# Varying a minibinder against an archaeal PaaI family thioesterase

The surface covered by this binder was a stretch of β-sheet and its adjoining loops on a PaaI family thioesterase from Archaea. Strands offer mostly flat ground, here a mixture of hydrophobic and polar side chains, and the 64-residue minibinder lay across them with two helices.

Target sequence: MIGSDLFREHLEIKVDEIRDGYAKMSLEITTKHTNAHGFTHGGVLFALADCAFAEAVNFGKRQAVAIQVSINYLRPTSEGDILTAEATTVSDGKSLTLCSVTIKKEDKDVALFSGLAYKIRPDKKI

Starting binder sequence: GDGDDSDDERFRRFLKAFPKVVAEYAKLTATFPPNHPNRPSLEERVKIHKEYLRKVEELVKKYD

All structures and binding effects described here were computed rather than measured, and they may be mistaken. Each variant was made from, and compared with, the best design up to that point, called the parent sequence. Residues numbered up to 64 belong to the binder, and every higher number refers to the target.

## L42F and E57Q

In the binder's second helix, Leu42 rested on target loop residues Leu74 and Arg75, and Glu57 on Val90 and Ser91. Following L42F and E57Q, the binder was predicted to bind much more weakly. No reliable pose emerged, so neither the bulkier ring nor the lost charge could be singled out.

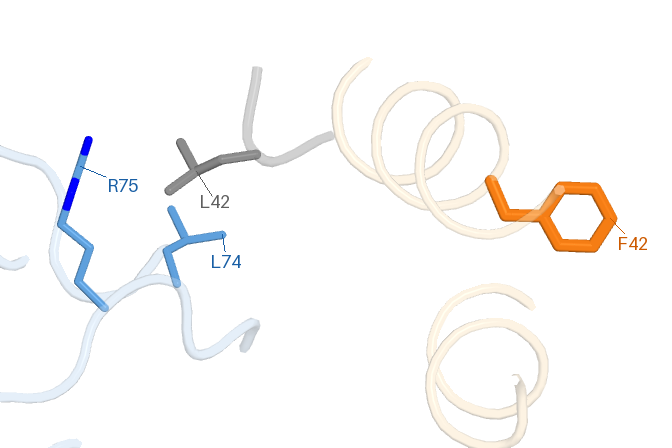
L42F overlaid on the parent's pose near Leu74 and Arg75, with the old side chain gray, the new one orange and target residues blue. The close-ups each come from a single predicted structure, whose polar contacts are dashed; the text goes by what most predictions agree on, which may be fewer bonds.

## V56W and D64Y

Val56, in the second helix, touched target Leu98, while the terminal Asp64 hydrogen-bonded to the backbone of Lys94, Ser95 and Leu96 and to the Ser95 side chain. Predicted binding by the V56W/D64Y variant trailed far behind that of the parent sequence. Its placement was uncertain. Two large aromatics may have crowded sites suited to small residues.

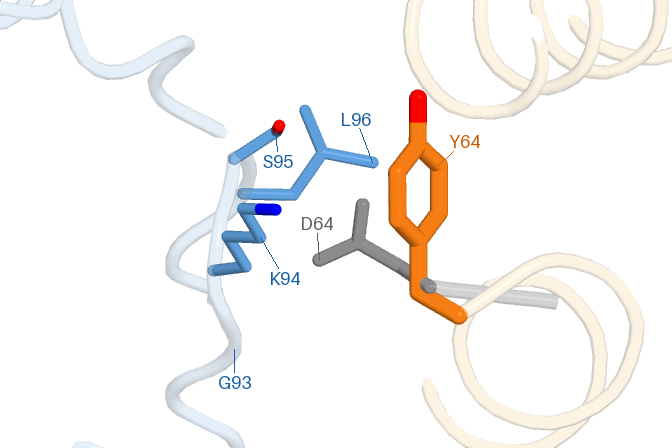
D64Y beside target residues Gly93 to Leu96.

## F11V, F32L, L53K and D64N

Phe11, in the first helix, lay against target Leu96 and Tyr118, and the loop residue Phe32 grazed Asn72. Leu53, in the second helix, covered Leu98, Ser100 and Ser114, and Asp64 held the Lys94 loop. With all four mutations in place, modelled binding was weaker than for the parent sequence. There was no dependable pose, though putting a charged lysine against Leu98 was one plausible cost.

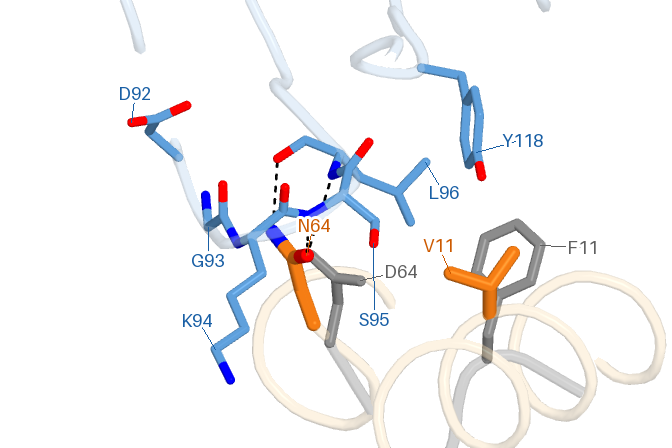
D64N and F11V with target residues Asp92 to Leu96 and Tyr118.

## V60I

Val60, late in the second helix, contacted target Ser91 and Leu96. Following V60I, the complex was predicted to be more stable. Ile60 kept Leu96 but left Ser91. Elsewhere, Arg45 reached Leu74, His49 hydrogen-bonded to Ser100, and Tyr52 settled on Ser114, while the Val46–Leu112 contact and the Tyr52–Gln68 hydrogen bond disappeared. The extra carbon may have improved hydrophobic packing and subtly reseated the helix. V60I entered the parent sequence.

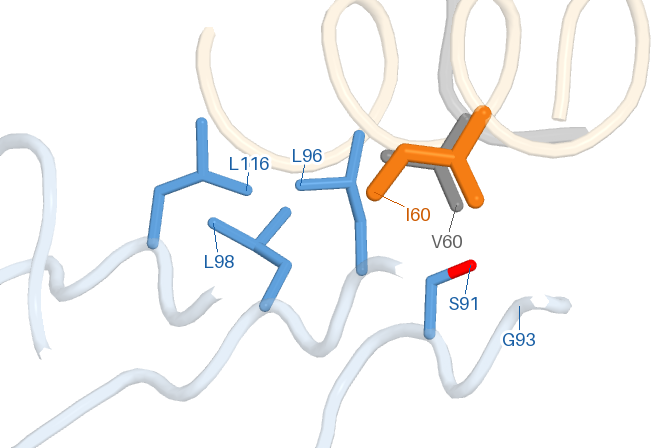
V60I among target Ser91, Leu96, Leu98 and Leu116.

## D7R, F14Q, F18Y and D64A

Along the first helix, Asp7 formed a salt bridge with target Lys94, Phe14 covered Leu96 and Leu116, and Phe18 met Gln68 and Leu116. Asp64 bonded to the Lys94 loop. In this variant, the binder's predicted hold was far weaker, and the model could not place it with confidence. Charge repulsion at Lys94 and a polar glutamine over the leucines were both possible causes.

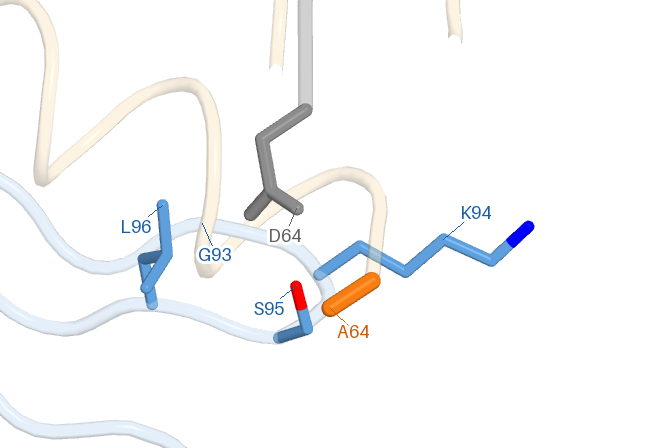
D64A overlaid on the parent's pose beside target Gly93 to Leu96.

## F14M

The ring of Phe14 spanned target Leu96 and Leu116. Following F14M, the binder was expected to bind much more weakly. Met14 reached only Leu96, although Val46 regained Leu112. Hydrophobicity alone was apparently insufficient: a flexible chain probably could not replace a broad, rigid ring across these leucines.

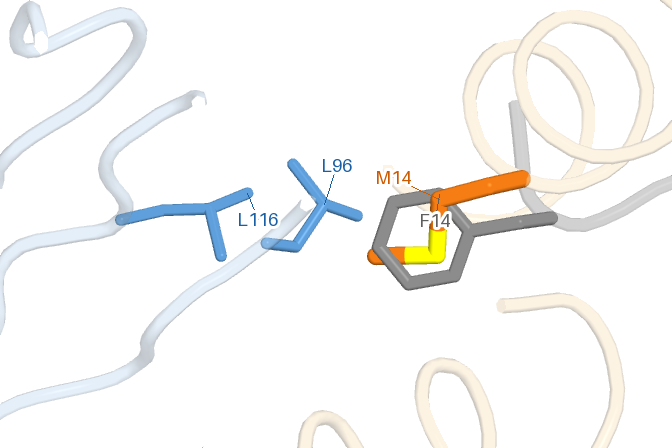
F14M with target Leu96 and Leu116.

## F11A and F18P

Phe11 leaned on target Leu96 and Tyr118, and Phe18 on Gln68 and Leu116. Computed binding by the F11A/F18P variant fell far short of the parent's. No trustworthy pose was found. Alanine removed a large packing surface and proline may have distorted the first helix, but their effects could not be separated.

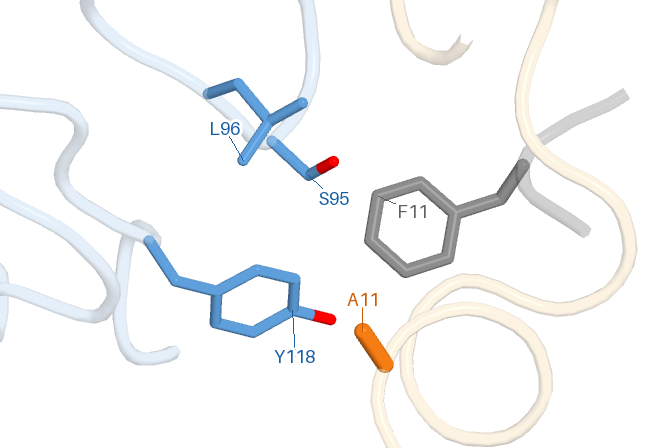
F11A overlaid on the parent's pose near target Ser95, Leu96 and Tyr118.

## E57M

Glu57 lay against target Val90 and Ser91. With E57M in place, predicted binding was about the same as for the parent sequence. Met57 touched the same residues, suggesting that this position supplied packing and had little need of a charge. The parent kept Glu57.

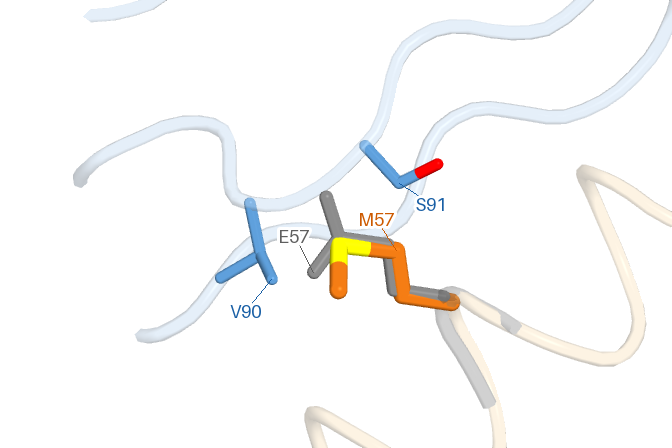
E57M beside target Val90 and Ser91.

## D7E, Y25K, H49N and L53F

Asp7 paired with target Lys94, and Tyr25, in the first helix, hydrogen-bonded to Asn72. In the second helix, His49 bonded to Ser100 and touched Leu112, while Leu53 covered Val90, Leu98 and Ser100. Following these mutations, the modelled complex was far less stable.

Lys25 kept the bond to Asn72, and Phe53 extended its reach to Cys99 and Ser114. However, Glu7 only brushed Lys94, Asn49 lost the Ser100 bond, and Glu57 left Val90. Wider coverage by the ring apparently could not offset the other changes.

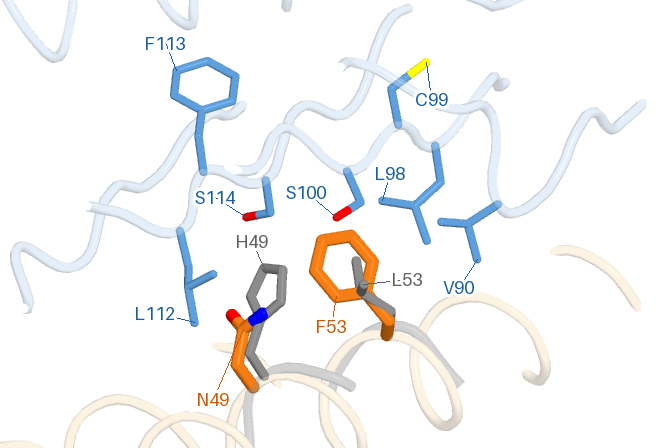
L53F and H49N with target Val90, Leu98, Ser100, Leu112 and Ser114.

## R10I and F14Y

Arg10, in the first helix, sat near the like charge of target Lys94, and Phe14 lay on Leu96 and Leu116. In the R10I/F14Y variant, the binder's computed hold was much weaker. The pose was unresolved, and any benefit from removing the repulsion was not visible in this pairing.

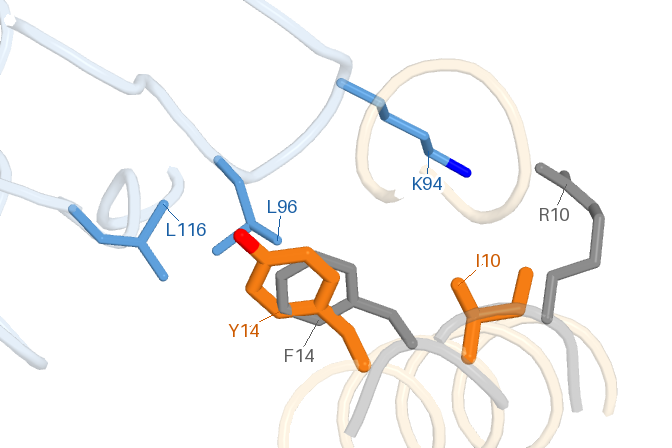
F14Y and R10I near target Lys94, Leu96 and Leu116.

## H49W and D64H

His49 hydrogen-bonded to target Ser100 and contacted Leu112, and Asp64 bonded along the Lys94 loop. Following H49W and D64H, the binder was predicted to bind far more weakly. Trp49 touched Ser100 and Leu112 without a hydrogen bond, His64 retained only a contact with Leu96, and Tyr52 left Ser114. Trading polar anchors for bulk probably accounted for the loss.

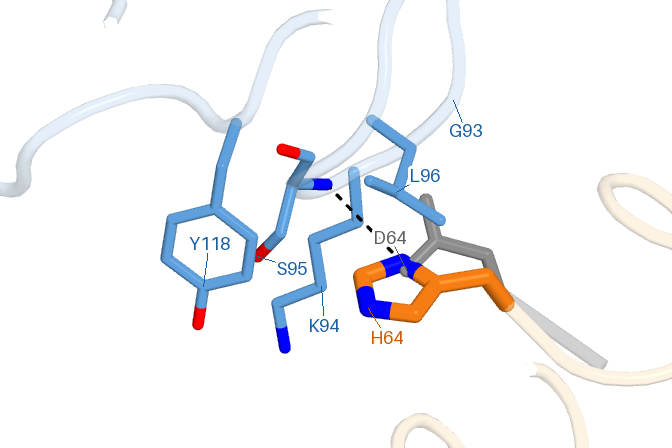
D64H with target Gly93 to Leu96 and Tyr118.

## V22I

Val22, in the first helix, made only glancing contact with target Gln68. Modelled binding by the V22I variant lagged far behind that of the parent sequence. Ile22 was equally marginal at the interface, so its own contacts did not explain the result. The Phe11–Leu96 and Arg45–Leu74 contacts and the Tyr25–Asn72 hydrogen bond vanished, hinting that the larger side chain shifted the helices.

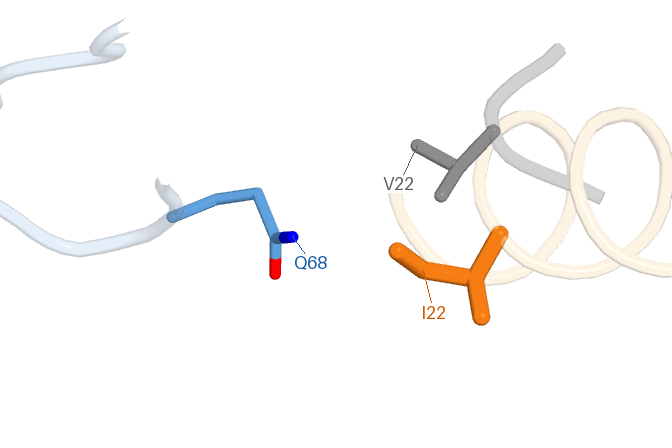
V22I near target Gln68.

## D7Y, L42Y, R45I and D64A

Asp7 and Asp64 engaged the target's Lys94 loop. At the other end of the site, Leu42 touched Leu74 and Arg75, and its helix neighbor Arg45 touched Leu74. With these mutations in place, binding was expected to be weaker than for the parent sequence.

Tyr7 hydrogen-bonded to Ser95, Tyr42 bonded to the Leu74 backbone, and Ile45 stayed on Leu74. Ala64 held Lys94 and Ser95 through its own backbone. The new bonds may not have repaid the loss of both aspartate side chains and the salt bridge.

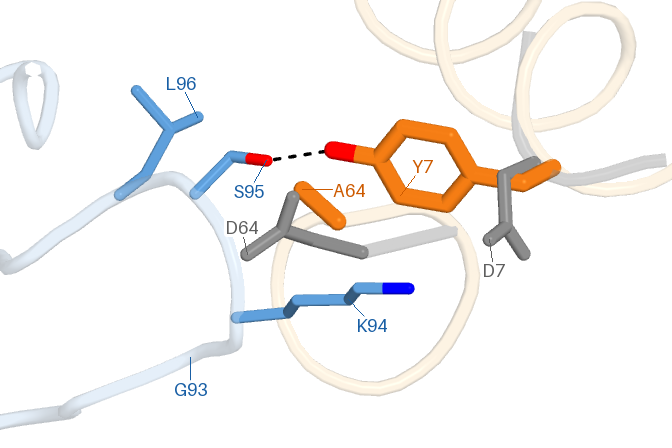
D64A and D7Y around target Gly93 to Leu96.

## F14Y

Phe14 bridged target Leu96 and Leu116. Following F14Y alone, the complex was predicted to be less stable. Tyr14 still covered both leucines, though Tyr52 lost Ser114. Keeping the ring was less costly than substituting methionine, but the hydroxyl probably suited this nonpolar patch poorly.

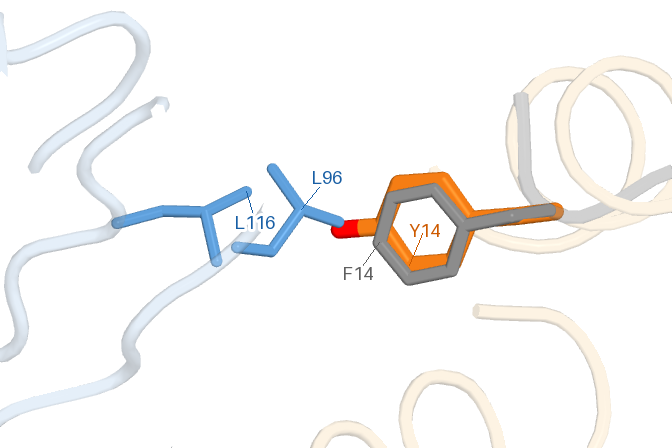
F14Y against target Leu96 and Leu116.

## D7Y, T29Y, Y52W and E57T

Asp7 paired with target Lys94, and Thr29, in the first helix, rested on Asn72. Tyr52 touched Ser114, and Glu57 touched Val90 and Ser91. In this variant, the binder's modelled hold was far weaker. Without a credible pose, crowding by the enlarged side chains remained only a guess.

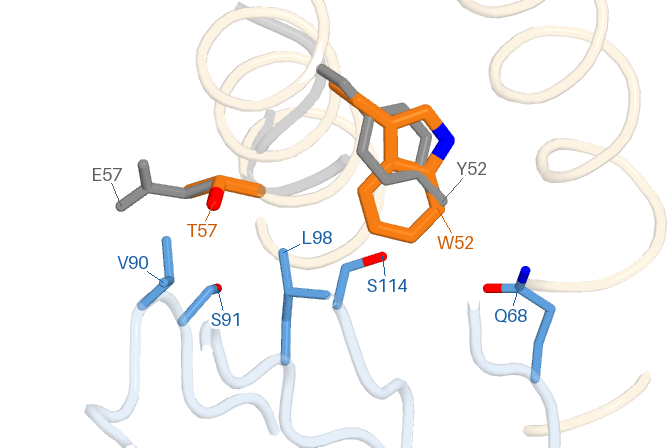
E57T and Y52W with target Gln68, Val90, Ser91, Leu98 and Ser114.

## P19A, L28K, L42I and R45A

Pro19 and Leu28, both in the first helix, had no lasting target contact. Leu42 met target Leu74 and Arg75, and Arg45 met Leu74. Following these mutations, the binder was predicted to bind more strongly.

Ala19 and Lys28 stayed clear of the target, Ile42 kept only Leu74, and Ala45 skimmed Leu74 and Leu112. Asp64 lost its bond to the Ser95 side chain. These contacts did not explain the gain. Replacing proline may have steadied the helix, or removing arginine may have eased repulsion near Arg75, but neither was tested alone. All four mutations were carried forward.

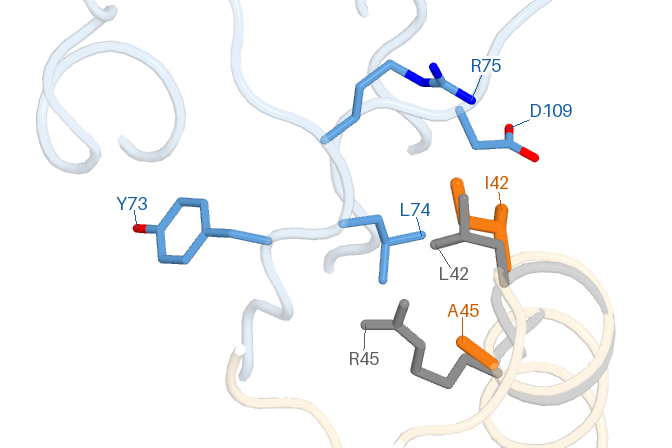
L42I and R45A near target Tyr73, Leu74, Arg75 and Asp109.

## D7E, F11L, F14Y and V56A

Asp7 paired with target Lys94, Phe11 covered Ile67, Leu96 and Tyr118, Phe14 lay on Leu96 and Leu116, and Val56 touched Leu98. Predicted binding by this variant trailed the parent's by a wide margin.

Glu7 switched to a salt bridge with Arg121 and a hydrogen bond with Tyr118, and Tyr14 kept both leucines. Leu11 retained only Tyr118, Ala56 scarcely reached Leu98, and Phe18 left Leu116. Thinner hydrophobic packing probably outweighed the new polar interactions.

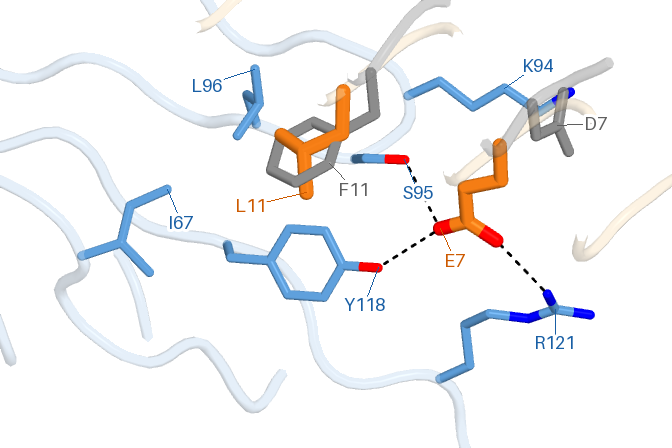
F11L and D7E with target Ile67, Lys94, Leu96, Tyr118 and Arg121.

## L53V

Leu53 stretched over target Val90, Leu98 and Ser100. With L53V in place, computed binding was weaker than for the parent sequence. Val53 touched only Val90, although His49 gained Phe113. Valine seemed too short to span the sheet, and its β-branching may also have suited the helix less well.

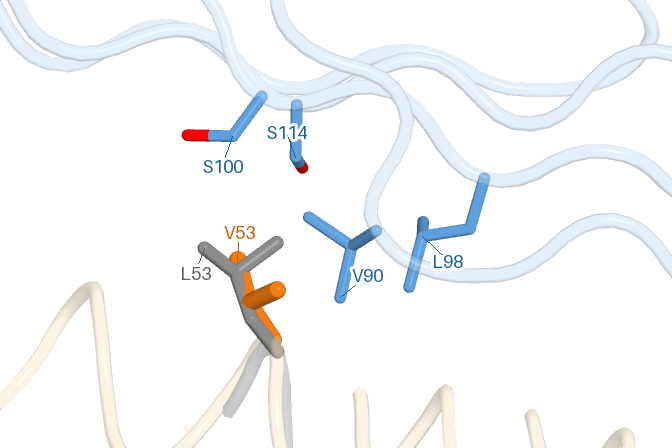
L53V over target Val90, Leu98, Ser100 and Ser114.

## F18L and N35G

Phe18 contacted target Gln68 and Leu116, while the loop residue Asn35 had no persistent partner on the target. Following F18L and N35G, the complex was predicted to be more stable. Leu18 only grazed Leu116, Gly35 remained uninvolved, and Tyr52 recovered its hydrogen bond to Gln68. Leucine may have made room for that bond, or glycine may have relaxed the loop. Both mutations were kept.

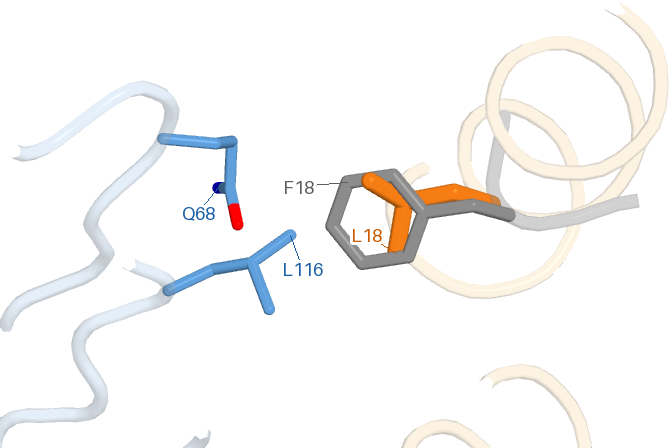
F18L near target Gln68 and Leu116.

## The final design

The best design combined F18L, P19A, L28K, N35G, L42I, R45A and V60I. It was predicted to bind far better than the starting binder, with a confidently modelled interface.

Final binder sequence: GDGDDSDDERFRRFLKALAKVVAEYAKKTATFPPGHPNRPSIEEAVKIHKEYLRKVEELIKKYD

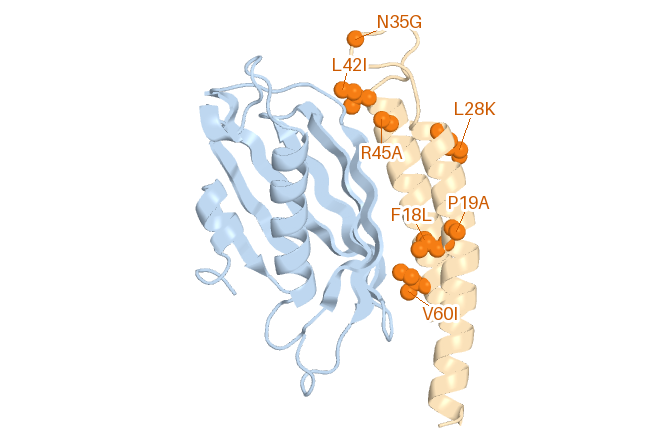
The final complex, with the target pale blue, the binder pale orange and side chains that differ from the start shown as orange spheres.

## What this target wanted from a binder

The predictions favored close hydrophobic coverage of target Leu96, Leu98 and Leu116. Single mutations gave the firmest evidence: phenylalanine was preferred to tyrosine or methionine at binder position 14, leucine to valine at 53, and isoleucine to valine at 60. Position 57 accepted either glutamate or methionine. Phe11 on Ile67, Leu96 and Tyr118, Val56 on Leu98, and Ile42 on Leu74 and Asp109 completed the main packing, although these positions were varied only in combinations.

Polar groups secured the rest of the final model. Tyr25 hydrogen-bonded to target Asn72, Arg39 to the Tyr73 backbone, His49 to Ser100, Tyr52 to Gln68, and Asp64 to the backbone of Lys94 through Leu96. Every variant that replaced His49 or Asp64 had weaker predicted binding, though always alongside other mutations.

The predictions argued against shrinking side chains or adding polarity at positions 11, 14, 53 and 56, against swapping polar anchors for large aromatics, and against enlarging Val22. They favored keeping the central contacts intact while making modest changes around them.